The target is the bacterial small ribosomal subunit protein uS15.

Target sequence: MSLTKEFKADVIKQFGASEKNTGKSEVQVALYTRRISDLTGHLQLHPKDKHSRRGLLMLVAKRKKMLNYVKNIDIDRYRKVIAELDLRK

Starting nanobody, numbered sequentially along the chain: QLQLVESGGGLVQAGGSLRLSCTASGSKFRMGWFRQGPGKEREFVAYINWIGGRTRYADSVKGRFTISRDNAKNTLYLQMNSLKSEDTAVYYCAAKPITPRGSADVWGKGTRVTVSS

Every structure and binding outcome described here is a computational prediction, not a measurement.

Step 1, F29->S/I51->L in the binder, is predicted to diminish binding sharply. In the starting design, our first incumbent, F29 in CDR1 lies against target F7, D10, V11 and Q14, while I51 in CDR2 nestles among target F7, F15, A30, T33, R34 and L85. The variant has no reliable pose. Poorer hydrophobic packing is plausible, but either swap could be responsible.

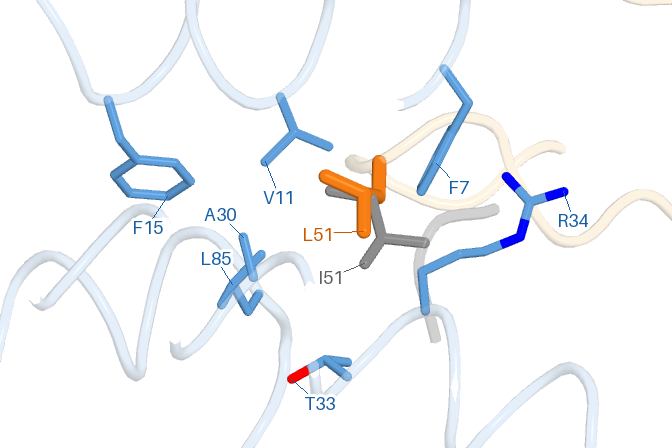
I51->L among target F7, F15, T33 and L85, with the old side chain gray, the new one orange and target residues blue. In every panel, a dashed line is a polar contact in that particular model; the text follows the consensus of the predictions, so the two can differ.

Step 2 tries F29->N/W50->D, and predicted binding diminishes greatly. The incumbent's W50 leans on target R34 and hydrogen-bonds to it through the backbone. Aspartate might seem a natural partner for arginine, but the pair trades aromatic surface for small polar groups, and no convincing complex emerges.

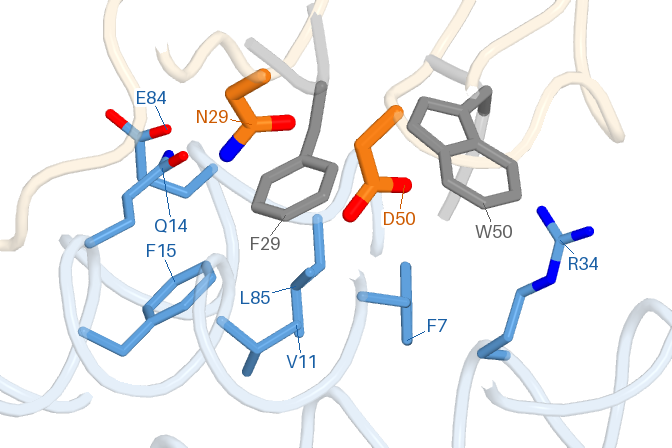
F29->N/W50->D overlaid on the incumbent's pose, near target F7, V11, Q14 and R34.

Step 3, G53->A, is predicted to diminish binding severely. Binder G53 only grazes target S37, yet one added methyl group leaves the binder without a dependable placement. The loop may need glycine's small size or its unusual backbone freedom.

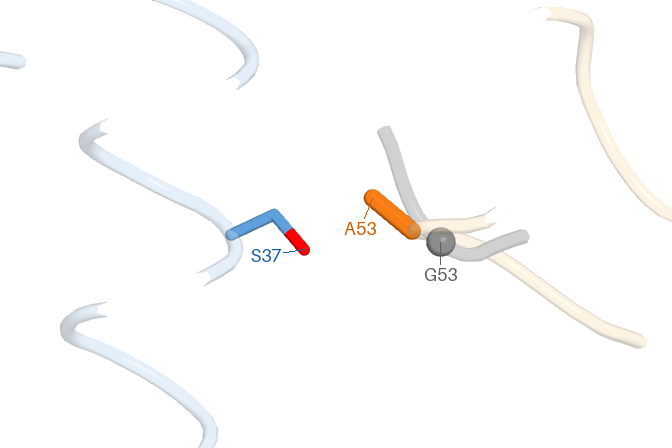
G53->A beside target S37.

With I98->L in step 4, predicted binding is essentially unchanged. I98 in CDR3 has no lasting target contact, whereas leucine reaches target D10 and Q14. The pose shifts, however, and binder F29 leaves target F7, D10 and V11 for E84. Gains and losses may cancel, and the swap is not kept.

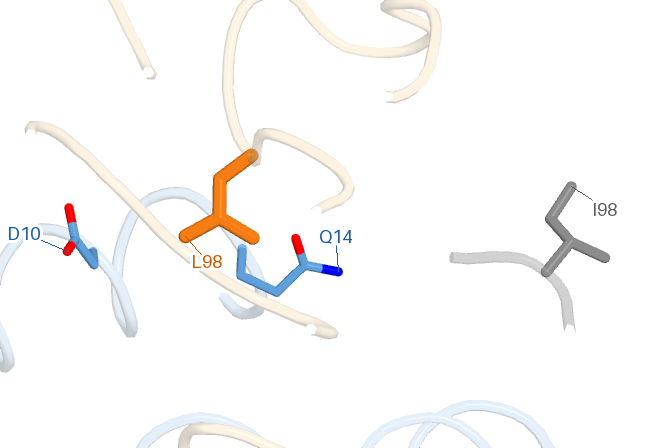
I98->L near target D10 and Q14, with the old binder overlaid on the new pose.

Step 5 combines I51->Y/G53->I and is predicted to diminish binding steeply. No trustworthy pose results. Tyrosine brings a bulky, polar-tipped ring to a largely nonpolar site, though step 3 suggests that losing G53 could suffice.

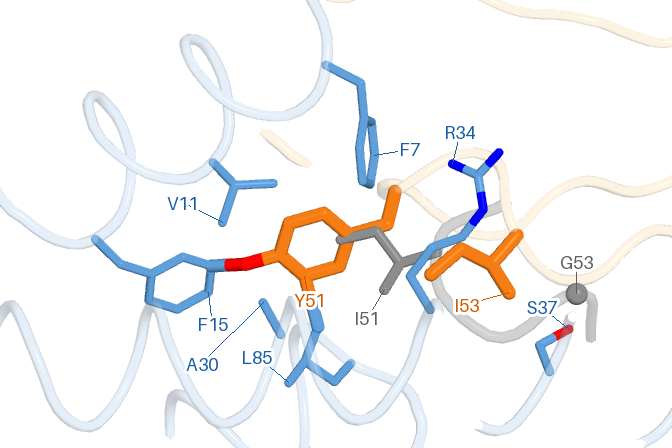
I51->Y/G53->I with target F7, F15, R34, S37 and L85.

W50->Y/G52->D, step 6, greatly diminishes predicted binding. In the incumbent, the backbones of W50 and G52 hydrogen-bond to target R34 and S37, respectively. A different ring or a new charge might disturb that close approach, but the variant's placement is too uncertain to tell.

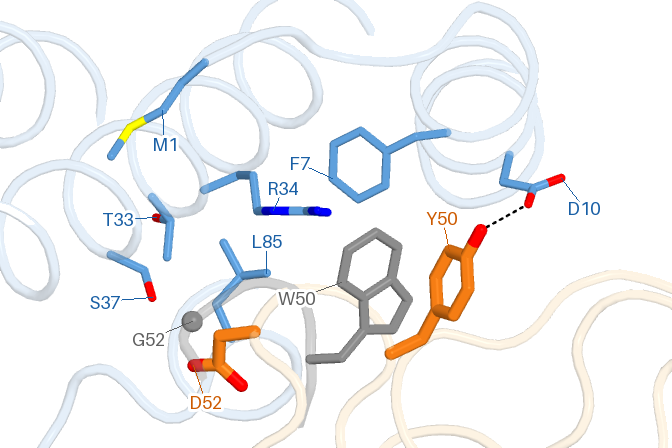
W50->Y/G52->D with target F7, T33, R34 and S37.

Step 7 brings I51->D/G52->L, which is predicted to diminish binding drastically. Aspartate would bury a charge where isoleucine meets target F7 and L85, and leucine could crowd target S37. Without a credible pose, both explanations remain inferences.

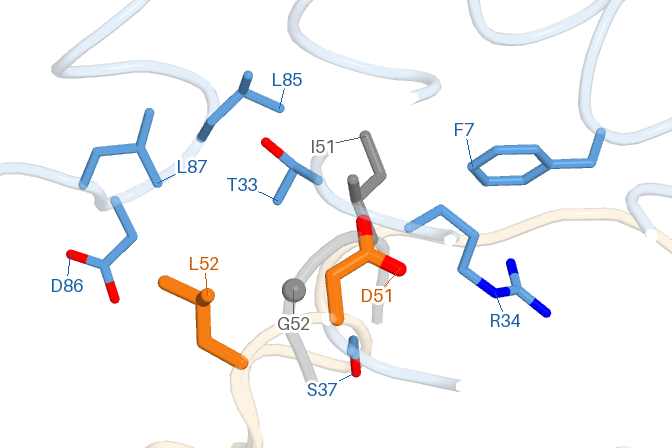
I51->D/G52->L amid target F7, T33, S37 and L85.

Step 8, G52->S/I98->L, is predicted to boost binding and becomes the incumbent. Binder S52 keeps the backbone hydrogen bond to target S37 and adds one to the backbone of target L85. In a shifted pose, L98 covers target F7, D10, V11 and Q14, binder F29 moves to target F15 and E84, and binder S27 loses its hydrogen bond to target D10. Since I98->L alone is neutral, serine appears to make the difference, although it may need the leucine alongside it.

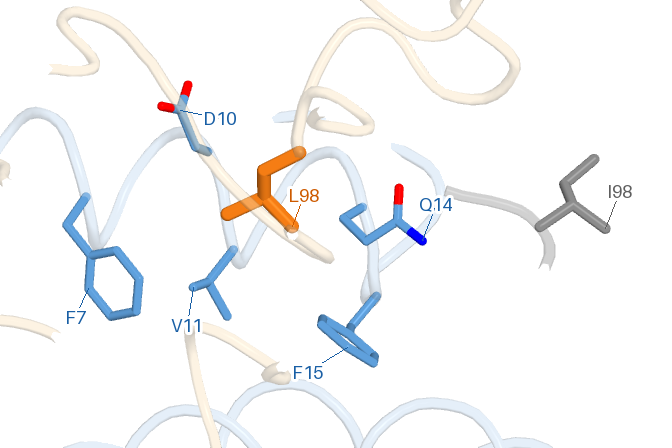
I98->L by target F7, D10, V11 and Q14, with the old binder overlaid on the new pose.

In step 9, S52->H diminishes predicted binding sharply. Histidine keeps serine's hydrogen-bond partners and also touches target T33, but the pose moves. Binder I51 loses target F15, and binder R54 loses target D86. The larger ring probably fits only at its neighbours' expense.

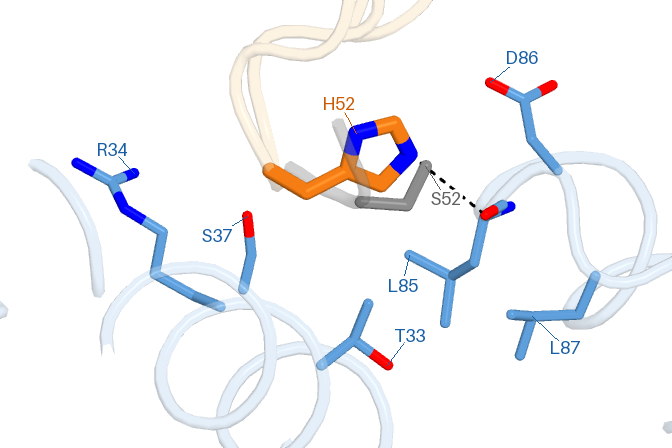
S52->H with target T33, S37, L85 and D86.

Step 10, F29->L, is predicted to boost binding and is carried forward. Phenylalanine rests against target F15 and E84, while leucine merely brushes E84. Elsewhere, binder S27 regains its hydrogen bond to target D10 and binder R30 forms a salt bridge with target D86, although binder R69 loses one with target D38. Leucine's own contacts do not explain the gain; perhaps the smaller side chain lets nearby residues settle.

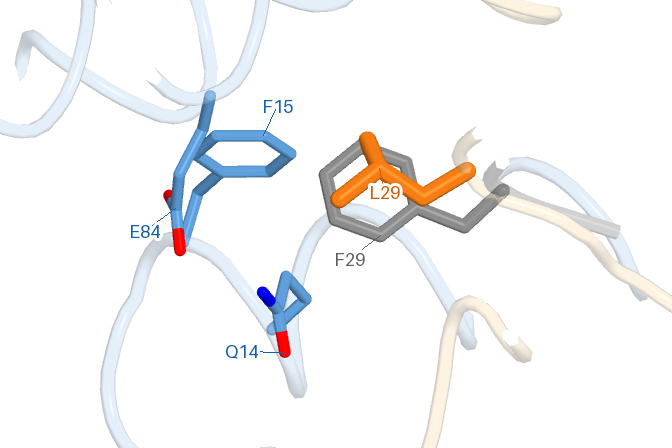
F29->L near target Q14, F15 and E84.

Step 11 pairs I51->F/T99->K, and predicted binding diminishes. F51 gains target V11 and A30 but gives up T33 and R34. K99 forms a salt bridge with target D10 and drops threonine's contact with target K13. Meanwhile, binder R30 loses its hydrogen bonds to the backbone of target A83 and E84 and its bridge to D86, which may outweigh the new charge pair.

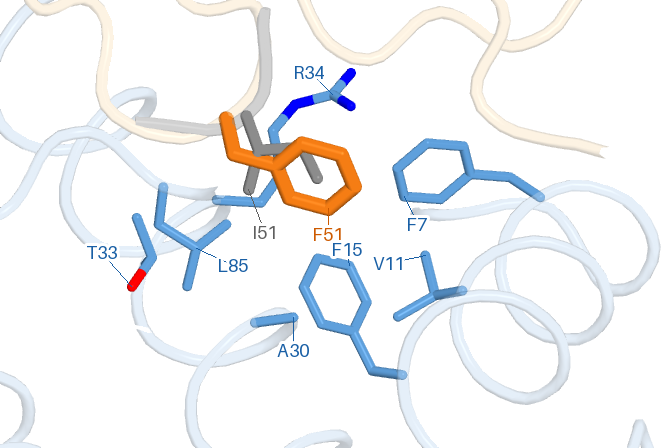
I51->F among target F7, V11, F15, A30 and L85.

P100->S in step 12 leaves predicted binding about level. Proline makes no persistent contact, and serine reaches target K13, but binder R101 stops resting against target Q14. The trade looks even, and P100 stays.

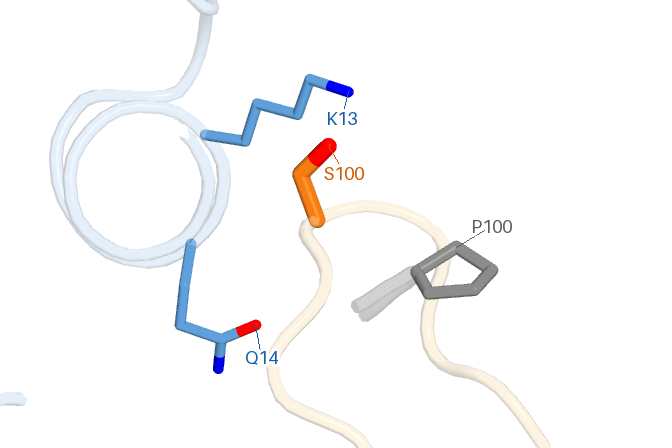
P100->S beside target K13 and Q14.

Step 13, L98->V/R101->L, is predicted to diminish binding. The shorter valine retains target D10 and Q14 but no longer reaches the hydrophobic F7 and V11. L101 loses arginine's packing on target Q14 and its hydrogen bond to that residue's backbone. Either loss could loosen CDR3's hold on the helix.

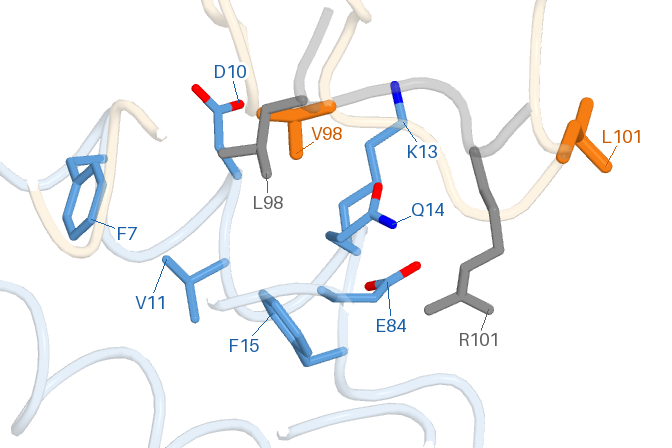
L98->V/R101->L with target F7, D10, V11 and Q14.

For step 14, N49->F, the prediction is greatly diminished binding. Binder N49 fits against target L85 and D86, hydrogen-bonding to D86 and the backbone of E84. A phenyl ring can make neither bond and needs more room, which likely explains why no well-defined pose is found.

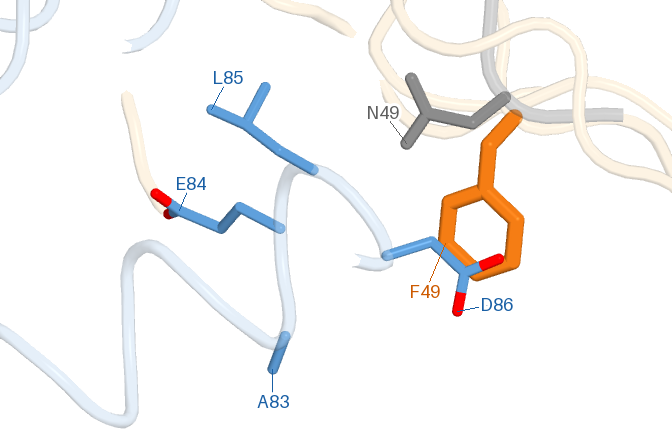
N49->F next to target A83, E84, L85 and D86.

Step 15 tests I51->F/T99->R and is predicted to diminish binding. F51 repacks as in step 11, and binder R30 loses the same bonds. R99 forms a salt bridge with target D10 but also sits near the positive target K13. Both variants combine phenylalanine at 51 with a basic residue at 99, so neither swap can be singled out.

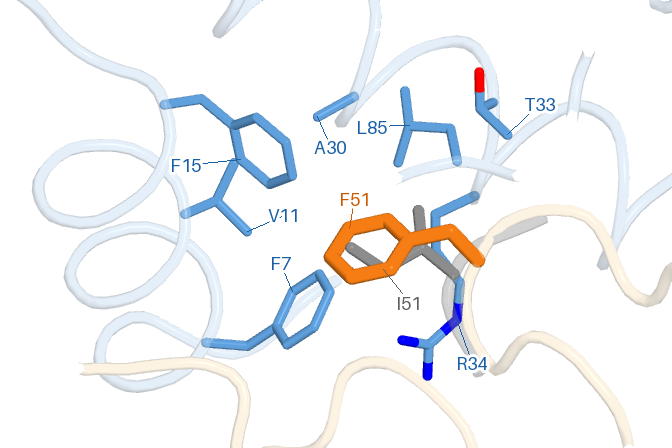
I51->F surrounded by target F7, F15, T33, R34 and L85.

K28->T/R101->T, step 16, is predicted to boost binding and takes over as incumbent. K28 has no stable target partner, and T28 just skims target F7. T101 hydrogen-bonds to target Q14, replacing arginine's packing and backbone bond there. Binder S27 and W50 also come to rest on target F7, and the W50 backbone regains its bond to target R34. Shedding long, charged side chains may allow a closer fit, but the credit cannot be divided.

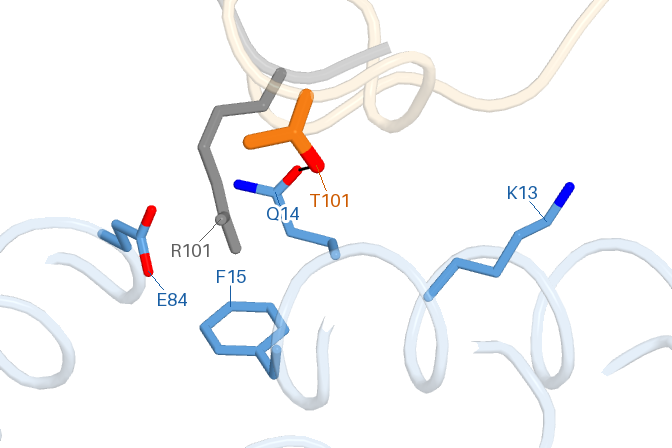
R101->T near target K13, Q14, F15 and E84.

Step 17, G53->T, diminishes predicted binding severely. Glycine again makes only glancing contact with target S37, and the variant cannot be placed reliably. As with alanine, the likely cause is crowding or backbone strain.

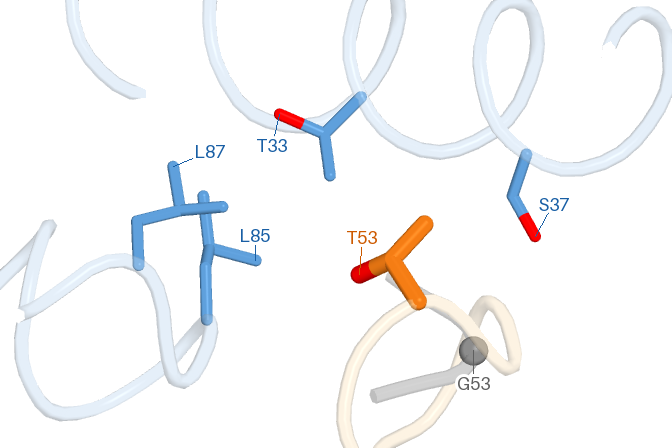
G53->T overlaid on the incumbent's pose, by target T33, S37, L85 and L87.

The highest-ranked design is that of step 16, which carries K28->T/F29->L/G52->S/I98->L/R101->T. It is predicted to bind far better than the start, and its interface is modelled with confidence.

Final sequence: QLQLVESGGGLVQAGGSLRLSCTASGSTLRMGWFRQGPGKEREFVAYINWISGRTRYADSVKGRFTISRDNAKNTLYLQMNSLKSEDTAVYYCAAKPLTPTGSADVWGKGTRVTVSS

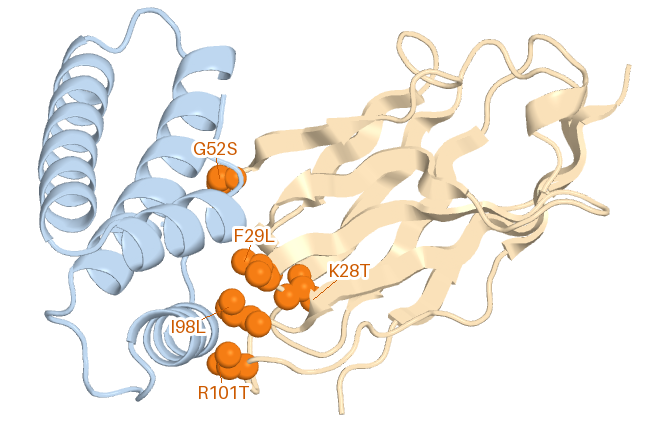
The whole final complex, with the target pale blue, the binder pale orange and the side chains that differ from the start as orange spheres.

The predictions favor a binder that covers the target's hydrophobic helix surfaces with medium-sized aliphatic side chains. Isoleucine at binder position 51 fits among target F7, V11, F15 and L85, and leucine at 98 reaches target F7 and V11, with binder W50 also resting on F7. Once S52 and L98 are present, leucine is preferred to phenylalanine at binder position 29.

Around this core, the models favor polar partners. Binder R30, Y47, N49 and R54 engage the acidic target stretch from A83 to D86, often through its backbone. Small hydroxyl-bearing binder residues serve elsewhere: S52 bonds to target S37 and L85, S27 and T99 to target D10, and T101 to target Q14.

The predictions argue against replacing binder G53, or placing a bulky ring at 49 or 52. Less certainly, because the swaps come in pairs, they disfavor replacing W50 or I51, shortening L98, making 29 polar or making 99 basic. A new contact, even a salt bridge, is best weighed against what the rest of the interface gives up to accommodate it.